The target is a site-specific DNA-methyltransferase (adenine-specific).

Target sequence: MAMANLPHFIQYQGSKRNLAKHILQLFPKKFSRLVEPFAGTAAISVATSASQITQSFWLNDLNKPLIELLELSIERPDEIADFYLKLWNEQHTNSVAHYFEVRSKFNETNDPRLFLYLLARCVKGSVRYNSEGLFNQSPDKRRKGTRPETMRKNIAGVSSLLKGKCKFTSLDYREVLEQVQEGDFIYMDPPYQGVCGNRDSRYLSGINFDDFVLALERLNRKVAAFAISYDGKLGNKAFGKVLPERLNLKRIEIEVGRSSQSTLLGKEETTIESLYLSPSLSTSLTNTEICDFKYIGKKPKQLTLLEKHGEFAAATR

Starting minibinder sequence: MKKELEREFEVFINKYQDEALEFVDKVEGLLSEEQREELIDFFDDIQQEMYDKFKEFIAEVKKSQ

In silico complex, binder last:
Amino acid sequence: MAMANLPHFIQYQGSKRNLAKHILQLFPKKFSRLVEPFAGTAAISVATSASQITQSFWLNDLNKPLIELLELSIERPDEIADFYLKLWNEQHTNSVAHYFEVRSKFNETNDPRLFLYLLARCVKGSVRYNSEGLFNQSPDKRRKGTRPETMRKNIAGVSSLLKGKCKFTSLDYREVLEQVQEGDFIYMDPPYQGVCGNRDSRYLSGINFDDFVLALERLNRKVAAFAISYDGKLGNKAFGKVLPERLNLKRIEIEVGRSSQSTLLGKEETTIESLYLSPSLSTSLTNTEICDFKYIGKKPKQLTLLEKHGEFAAATR
Amino acid sequence: MKKELEREFEVFINKYQDEALEFVDKVEGLLSEEQREELIDFFDDIQQEMYDKFKEFIAEVKKSQ
Repeated sequence: MAMANLPHFIQYQGSKRNLAKHILQLFPKKFSRLVEPFAGTAAISVATSASQITQSFWLNDLNKPLIELLELSIERPDEIADFYLKLWNEQHTNSVAHYFEVRSKFNETNDPRLFLYLLARCVKGSVRYNSEGLFNQSPDKRRKGTRPETMRKNIAGVSSLLKGKCKFTSLDYREVLEQVQEGDFIYMDPPYQGVCGNRDSRYLSGINFDDFVLALERLNRKVAAFAISYDGKLGNKAFGKVLPERLNLKRIEIEVGRSSQSTLLGKEETTIESLYLSPSLSTSLTNTEICDFKYIGKKPKQLTLLEKHGEFAAATR
Repeated sequence: MKKELEREFEVFINKYQDEALEFVDKVEGLLSEEQREELIDFFDDIQQEMYDKFKEFIAEVKKSQ
């Protein structure tokens, strides 16, 4: 039985890792393939495989080094774990200088194996790109990154759930959506134009809101089954723009309890995530299934401290 | 836009990291180990915010041309 401890080998801002099993409760009961046009770390596909809902996946992401990293890790886990071990060991003399050397080489080659090391060593485990499309995230100057034995275990965990089951592409999401077939279920977690900022530094340009709305209208005309994670709030800070009512999507708000920075800042922050369901999907669900979904995670007031600093820091973005 | 401006800002960010960690070292006796990690995470979040705001600034300069 696959539990809340789903495997992962990279931290990636915007990952639905902690929500994945709850979101799956709103998926169709039968479908042939899960399609993720904005795969990221593939957290939803990992959860879907672990729950045995389907064994066929299409993972797409415009970030080509990211999707190549996923493919290498899923299909050849020992090879990339061996490469990471070697690269991690080479940092022992001067880990900061080593990081900058690896970053420079990654920007020259786009080698996904170097990308894995950078993600393990960079601040917050978060991608960041400059205006030229070069990866420019700063190193974590205190930590040495995930230990090689832990990285191998994490990669093997993801591989065991997805190996041999995935199609990998690095296409514009609209090309993916044009190719979806009967029996596909589509889950989308797109980069968005934030209310508080115009750019997501994880992408050069993000996606255009109006173009995305048009793509969703086309999916509705096909009567496709899909779900979208799009807008929400972290504390008082909104992210994403609410999708138009004319799309006739069922919008569900999910209140997610988060750890507070209780010892230093003394405040609690609650995340609200919005999930939109296609008309074809919302028609197939009962009101009870939808109502039972509303709150996920731990209530902050019942707990005083959380042990994981990475999760804590990501929440304050 | 100005590639030199971005390069200089990245230099600034690197110096910010050093100054932030030096500050954390100065005050470590006032903090638990957990609080020290939270403070480091706080400075890392500020770094990310500064970079995001800087990218907005660059984008606005390009539009005004």

All structures and binding outcomes here are computed predictions rather than measurements.

## Design 1: E6Q

With E6Q, the binder is predicted to grip the target far worse than the starting design, our first reference. Glu6, on binder helix 1, rests against target Ser131 and hydrogen-bonds to its side chain and backbone. Glutamine is similar in size but a weaker acceptor, so the charged carboxylate may matter. The variant cannot be placed reliably, which leaves its contacts unknown.

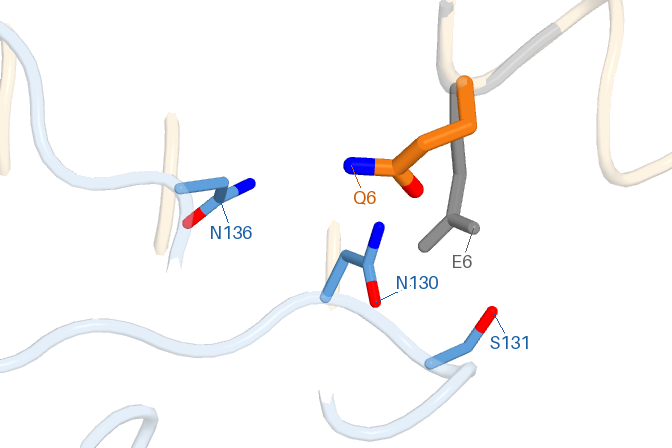
E6Q overlaid on the earlier pose near target Asn130, Ser131 and Asn136, with the old side chain gray, the new one orange and target residues blue. Here and below, any dashes link polar atoms that lie close in one sampled model; a bond that most other predictions lack is treated as absent in the text.

## Design 2: E34D+D41K

Judged against the reference, the E34D+D41K variant's predicted hold is much looser. On binder helix 2, Glu34 lies against target Leu305, while Asp41 grazes target Lys124. No dependable pose emerges. A lysine at 41 could repel that target lysine, but we cannot separate this from the shortening at 34.

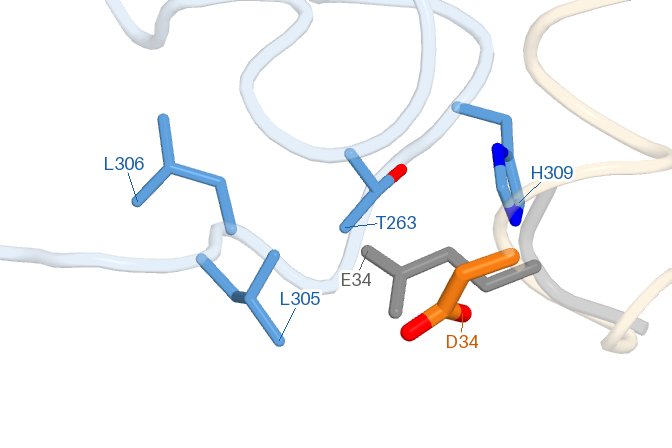
E34D overlaid on the earlier pose, near target Thr263, Leu305 and His309.

## Design 3: E38Y+I40K

The bottom line on E38Y+I40K is much poorer predicted binding. On binder helix 2, Glu38 touches target Leu264 and hydrogen-bonds to its backbone, and Ile40 leans on target Arg142. The variant's placement is uncertain. Lysine beside arginine is plausibly repulsive, though the bulky tyrosine may also contribute.

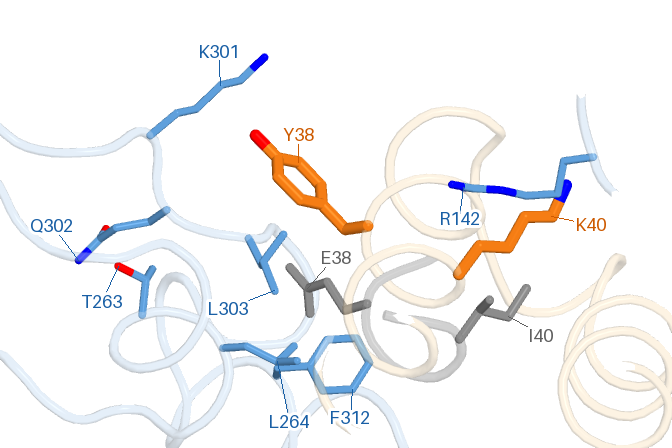
E38Y+I40K, with target residues including Arg142, Thr263 and Leu264.

## Design 4: Q35L

The Q35L variant performs on par with the reference in the prediction. Gln35, on binder helix 2, only brushes target Leu264, and leucine does the same. The more hydrophobic side chain apparently finds little to bury itself against, and we keep glutamine.

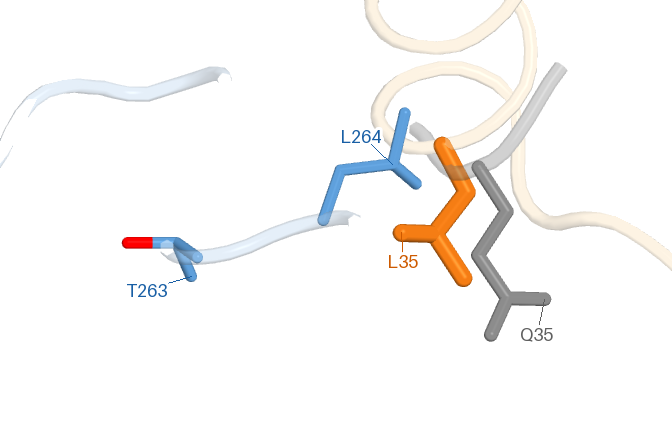
Q35L beside target Thr263 and Leu264.

## Design 5: K55D

Modelling of K55D places it above the reference. Lys55, on binder helix 2, hydrogen-bonds to the backbone of target Tyr129. Aspartate instead forms a salt bridge with target Arg128 and a hydrogen bond with target Ser201.

The pose also shifts. Binder Asp52 pairs with target Arg128, and binder Tyr51 gains a hydrogen bond to target Ser138. Binder Glu10 leaves target Asn136 for a salt bridge with Arg103, while binder Glu6 loses its packing against target Ser131. An acid probably suits the neighbourhood of Arg128 better than another positive charge. This design becomes the reference.

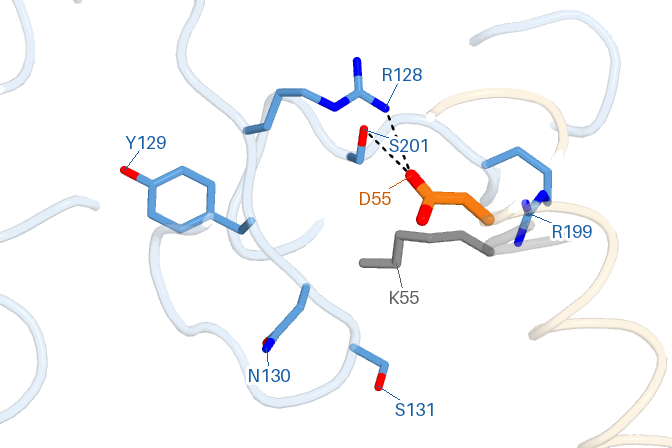
K55D among target residues including Arg128, Tyr129, Arg199 and Ser201.

## Design 6: E22A

For the E22A variant, predicted binding matches that of the reference. Neither glutamate nor alanine at this helix 1 position makes a lasting contact with the target, so there seems little to gain or lose. Binder Glu22 stays.

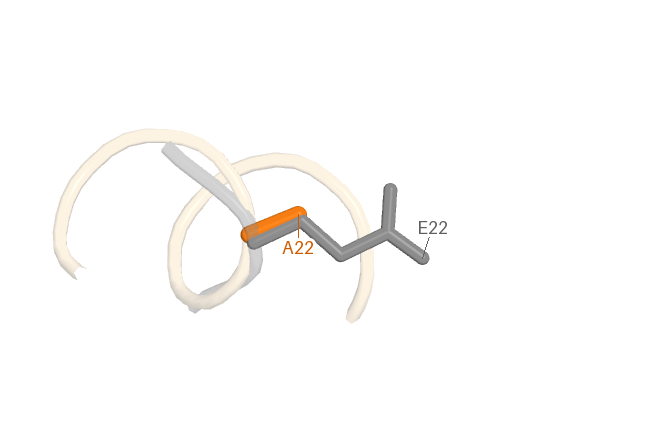
E22A, with no target residue close enough to draw.

## Design 7: E38K+Q48K

With E38K+Q48K, the binder is expected to grip the target worse than the reference. Both changes lie on helix 2. Lys38 gives up glutamate's packing against target Leu264. Binder Gln48 hydrogen-bonds to target Arg128 and Gln137, whereas lysine merely skims target Gln13 and Ser126. Nearby, binder Asp41 switches its salt bridge from target Lys124 to Arg143.

Lysine's charged side chain cannot accept a hydrogen bond from arginine, which may explain part of the loss, but neither change is tested alone. Both are dropped.

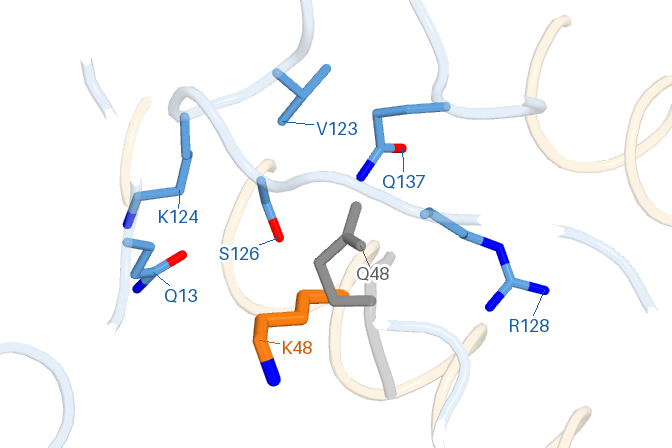
Q48K near target Gln13, Ser126, Arg128 and Gln137.

## Design 8: K2I+E38S

Compared with the reference, the K2I+E38S variant's modelled hold is firmer. On binder helix 1, residue 2 only grazes target Ser131, whether lysine or isoleucine. On helix 2, the small Ser38 lightly touches target Leu264 and Leu265, replacing glutamate's closer contact with Leu264. Binder Tyr51 loses its hydrogen bond to target Ser138. These contacts do not explain the gain, and neither change can take the credit alone. Both enter the reference.

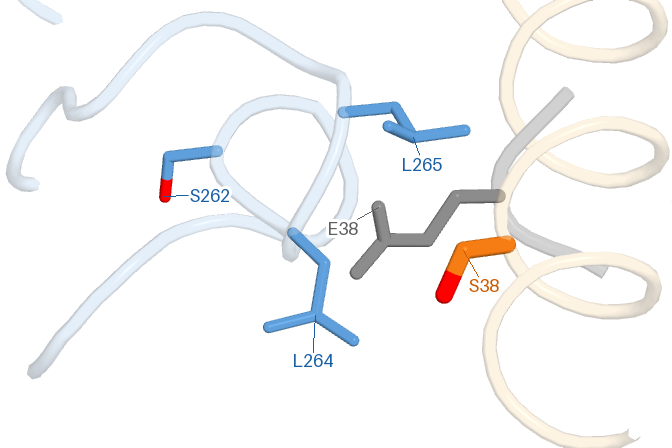
E38S beside target Ser262, Leu264 and Leu265.

## Design 9: E10K+Q48D

For E10K+Q48D, the verdict is far poorer predicted binding, with no trustworthy pose. In the reference, binder Glu10 forms a salt bridge with target Arg103, and binder Gln48 hydrogen-bonds to target Arg128 and Gln137. Lysine may repel Arg103, and aspartate may be too short to reach glutamine's partners. Either or both could be responsible.

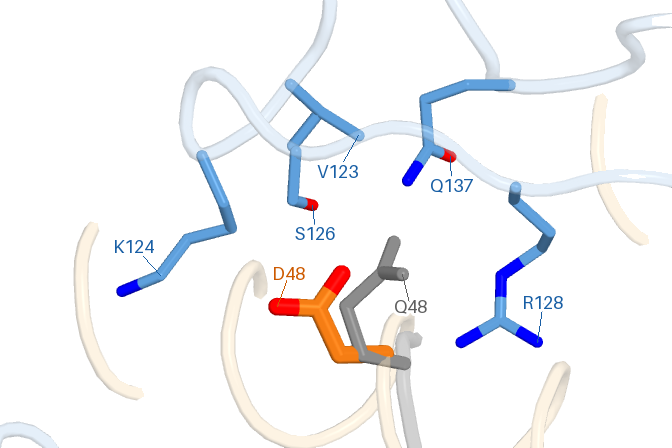
Q48D overlaid on the earlier pose, near target Val123, Arg128 and Gln137.

## Design 10: E10Q

Against the target, the E10Q variant is predicted to perform on par with the reference. The salt bridge from helix 1 to target Arg103 becomes a hydrogen bond, and Gln10 also reaches the backbone of target Asn136. Binder Tyr51 gains hydrogen bonds to that backbone and to target Ser138. These polar contacts appear to compensate for the lost charge pair. The reference retains Glu10.

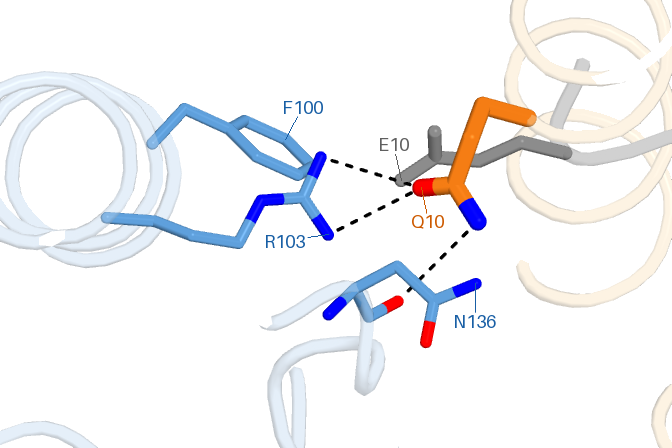
E10Q with target Phe100, Arg103 and Asn136.

## Design 11: Q35N

The prediction for Q35N places it level with the reference. In this background, neither amide at this helix 2 position touches the target consistently. Binder Asp55 loses a salt bridge to target Arg199 at no evident cost. As with leucine earlier, position 35 seems tolerant, and glutamine stays.

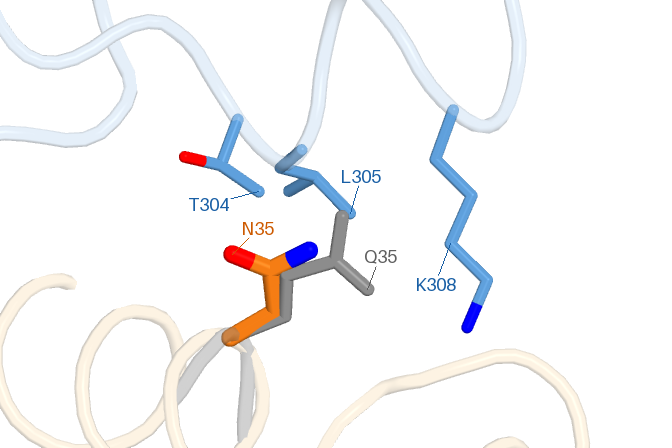
Q35N, with the old binder overlaid on the new pose near target Thr304, Leu305 and Lys308.

## Design 12: D44Y

For the D44Y variant, computed binding is stronger than that of the reference. Asp44, on binder helix 2, sits against target Val123 and Lys124. Tyrosine keeps those contacts and extends to target Asp140, adding packing and a hydrogen bond. Its ring offers more surface and its hydroxyl can donate to a carboxylate, which probably suits this spot better than a second acid.

Around it, binder Gln17 gains a hydrogen bond to the backbone of target Lys141. Target Arg142 pairs with binder Asp25 instead of Glu37 and loses its packing with binder Ile40. Binder Asp41 moves its salt bridge from target Lys124 to Arg143. We carry D44Y into the reference.

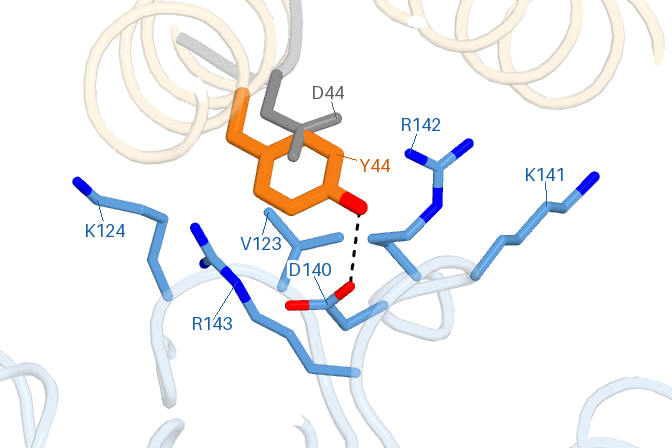
D44Y among target residues including Val123, Lys124 and Asp140.

## Design 13: D41Y

With D41Y, the modelled grip on the target is worse than the reference's. This helix 2 position trades its salt bridge with target Arg143 for packing against target Lys124. Other contacts rearrange: target Arg142, for example, regains binder Ile40 but loses binder Leu21. The ring apparently does not repay the lost charge pair, so Asp41 stays.

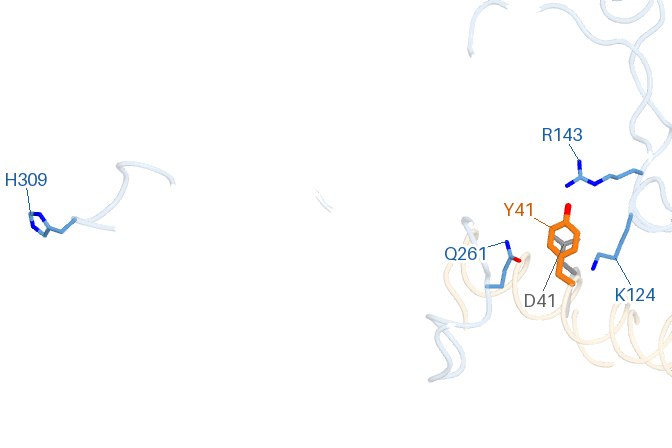
D41Y with target Lys124, Arg143, Gln261 and His309.

## Design 14: F42N+Q47K

Relative to the reference, the F42N+Q47K variant's predicted hold is far looser. On binder helix 2, Phe42 rests on target Leu265, while asparagine contacts target Thr263 and Leu264 instead. Binder residue 47 hydrogen-bonds to target Ser138 as either glutamine or lysine. Binder Asn14 and Gln17 lose backbone-mediated hydrogen bonds with target Lys141, although new bonds form to target Ser138 and Ser126.

Losing a hydrophobic contact and adding positive charge near a basic loop are both plausible costs, which this pair cannot distinguish. Neither change is kept.

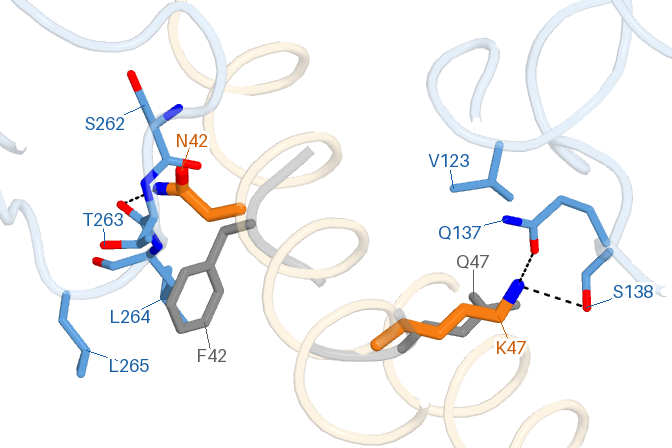
F42N+Q47K, with target residues including Ser138, Thr263, Leu264 and Leu265.

## Design 15: Q48F

The bottom line on Q48F is poorer predicted binding. On binder helix 2, phenylalanine lies against target Val123, Lys124 and Ser126, but cannot reproduce glutamine's hydrogen bonds to target Arg128 and Gln137. Binder Asn14 and Gln17 also lose hydrogen bonds with target Lys141. This single change suggests that a well-placed amide is worth more here than extra packing, consistent with the paired designs containing Q48K and Q48D.

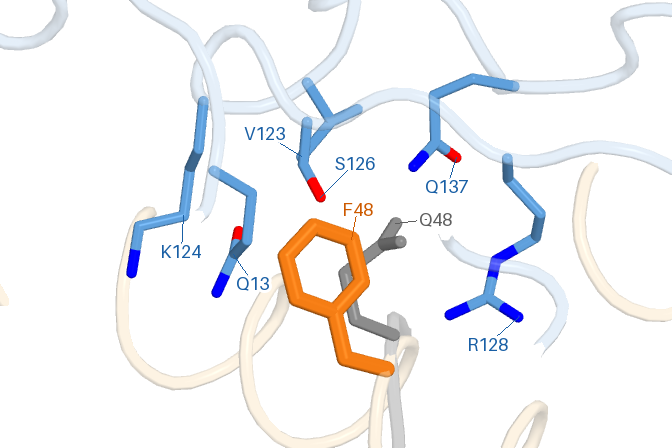
Q48F near target Val123, Lys124, Ser126, Arg128 and Gln137.

## What the target wants

The best overall is design 12, carrying K2I+E38S+D44Y+K55D. Its predicted binding is far better than the start's, and its interface is modelled with confidence.

Final sequence: MIKELEREFEVFINKYQDEALEFVDKVEGLLSEEQRESLIDFFYDIQQEMYDKFDEFIAEVKKSQ

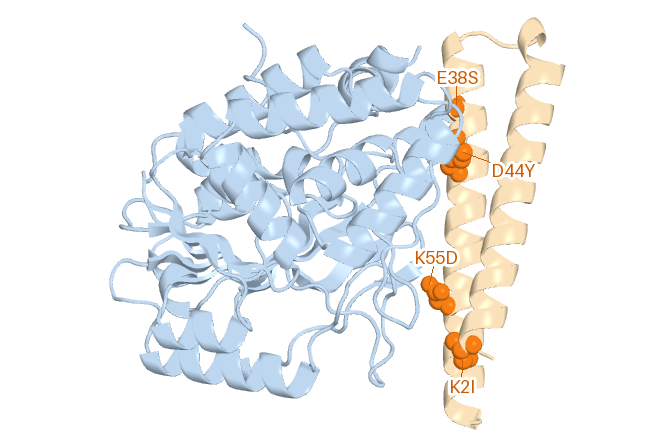
The final complex, with the target pale blue, the binder pale orange and side chains that differ from the start as orange spheres.

The predictions favor acidic side chains facing the target's basic loops. On helix 2, binder Asp52 and Asp55 pair with target Arg128, binder Asp41 and Glu37 with target Arg143, and binder Asp45 with target Lys124. Single changes support the acids at 41 and 55, while the others rest on modelled contacts alone.

Among these charges, the favored binder has tyrosine at 44, combining packing with a hydrogen bond to target Asp140, and glutamine at 48, bonding to target Arg128 and Gln137. Binder Phe42 with Gln47, and Ile2 with Ser38, are supported only as pairs.

On helix 1, the predictions strongly favor glutamate over glutamine at 6, facing target Ser131, whereas position 10 accepts either. Binder Asn14, Gln17, Asp18, Leu21 and Asp25 line up along target Lys141 and Arg142. Binder positions 22 and 35 are indifferent to the changes tried.

The predictions argue against replacing the polar contacts at 41 or 48 with aromatic packing. They also discourage new lysines facing this basic surface: every design that adds one fares worse, though always alongside a second change.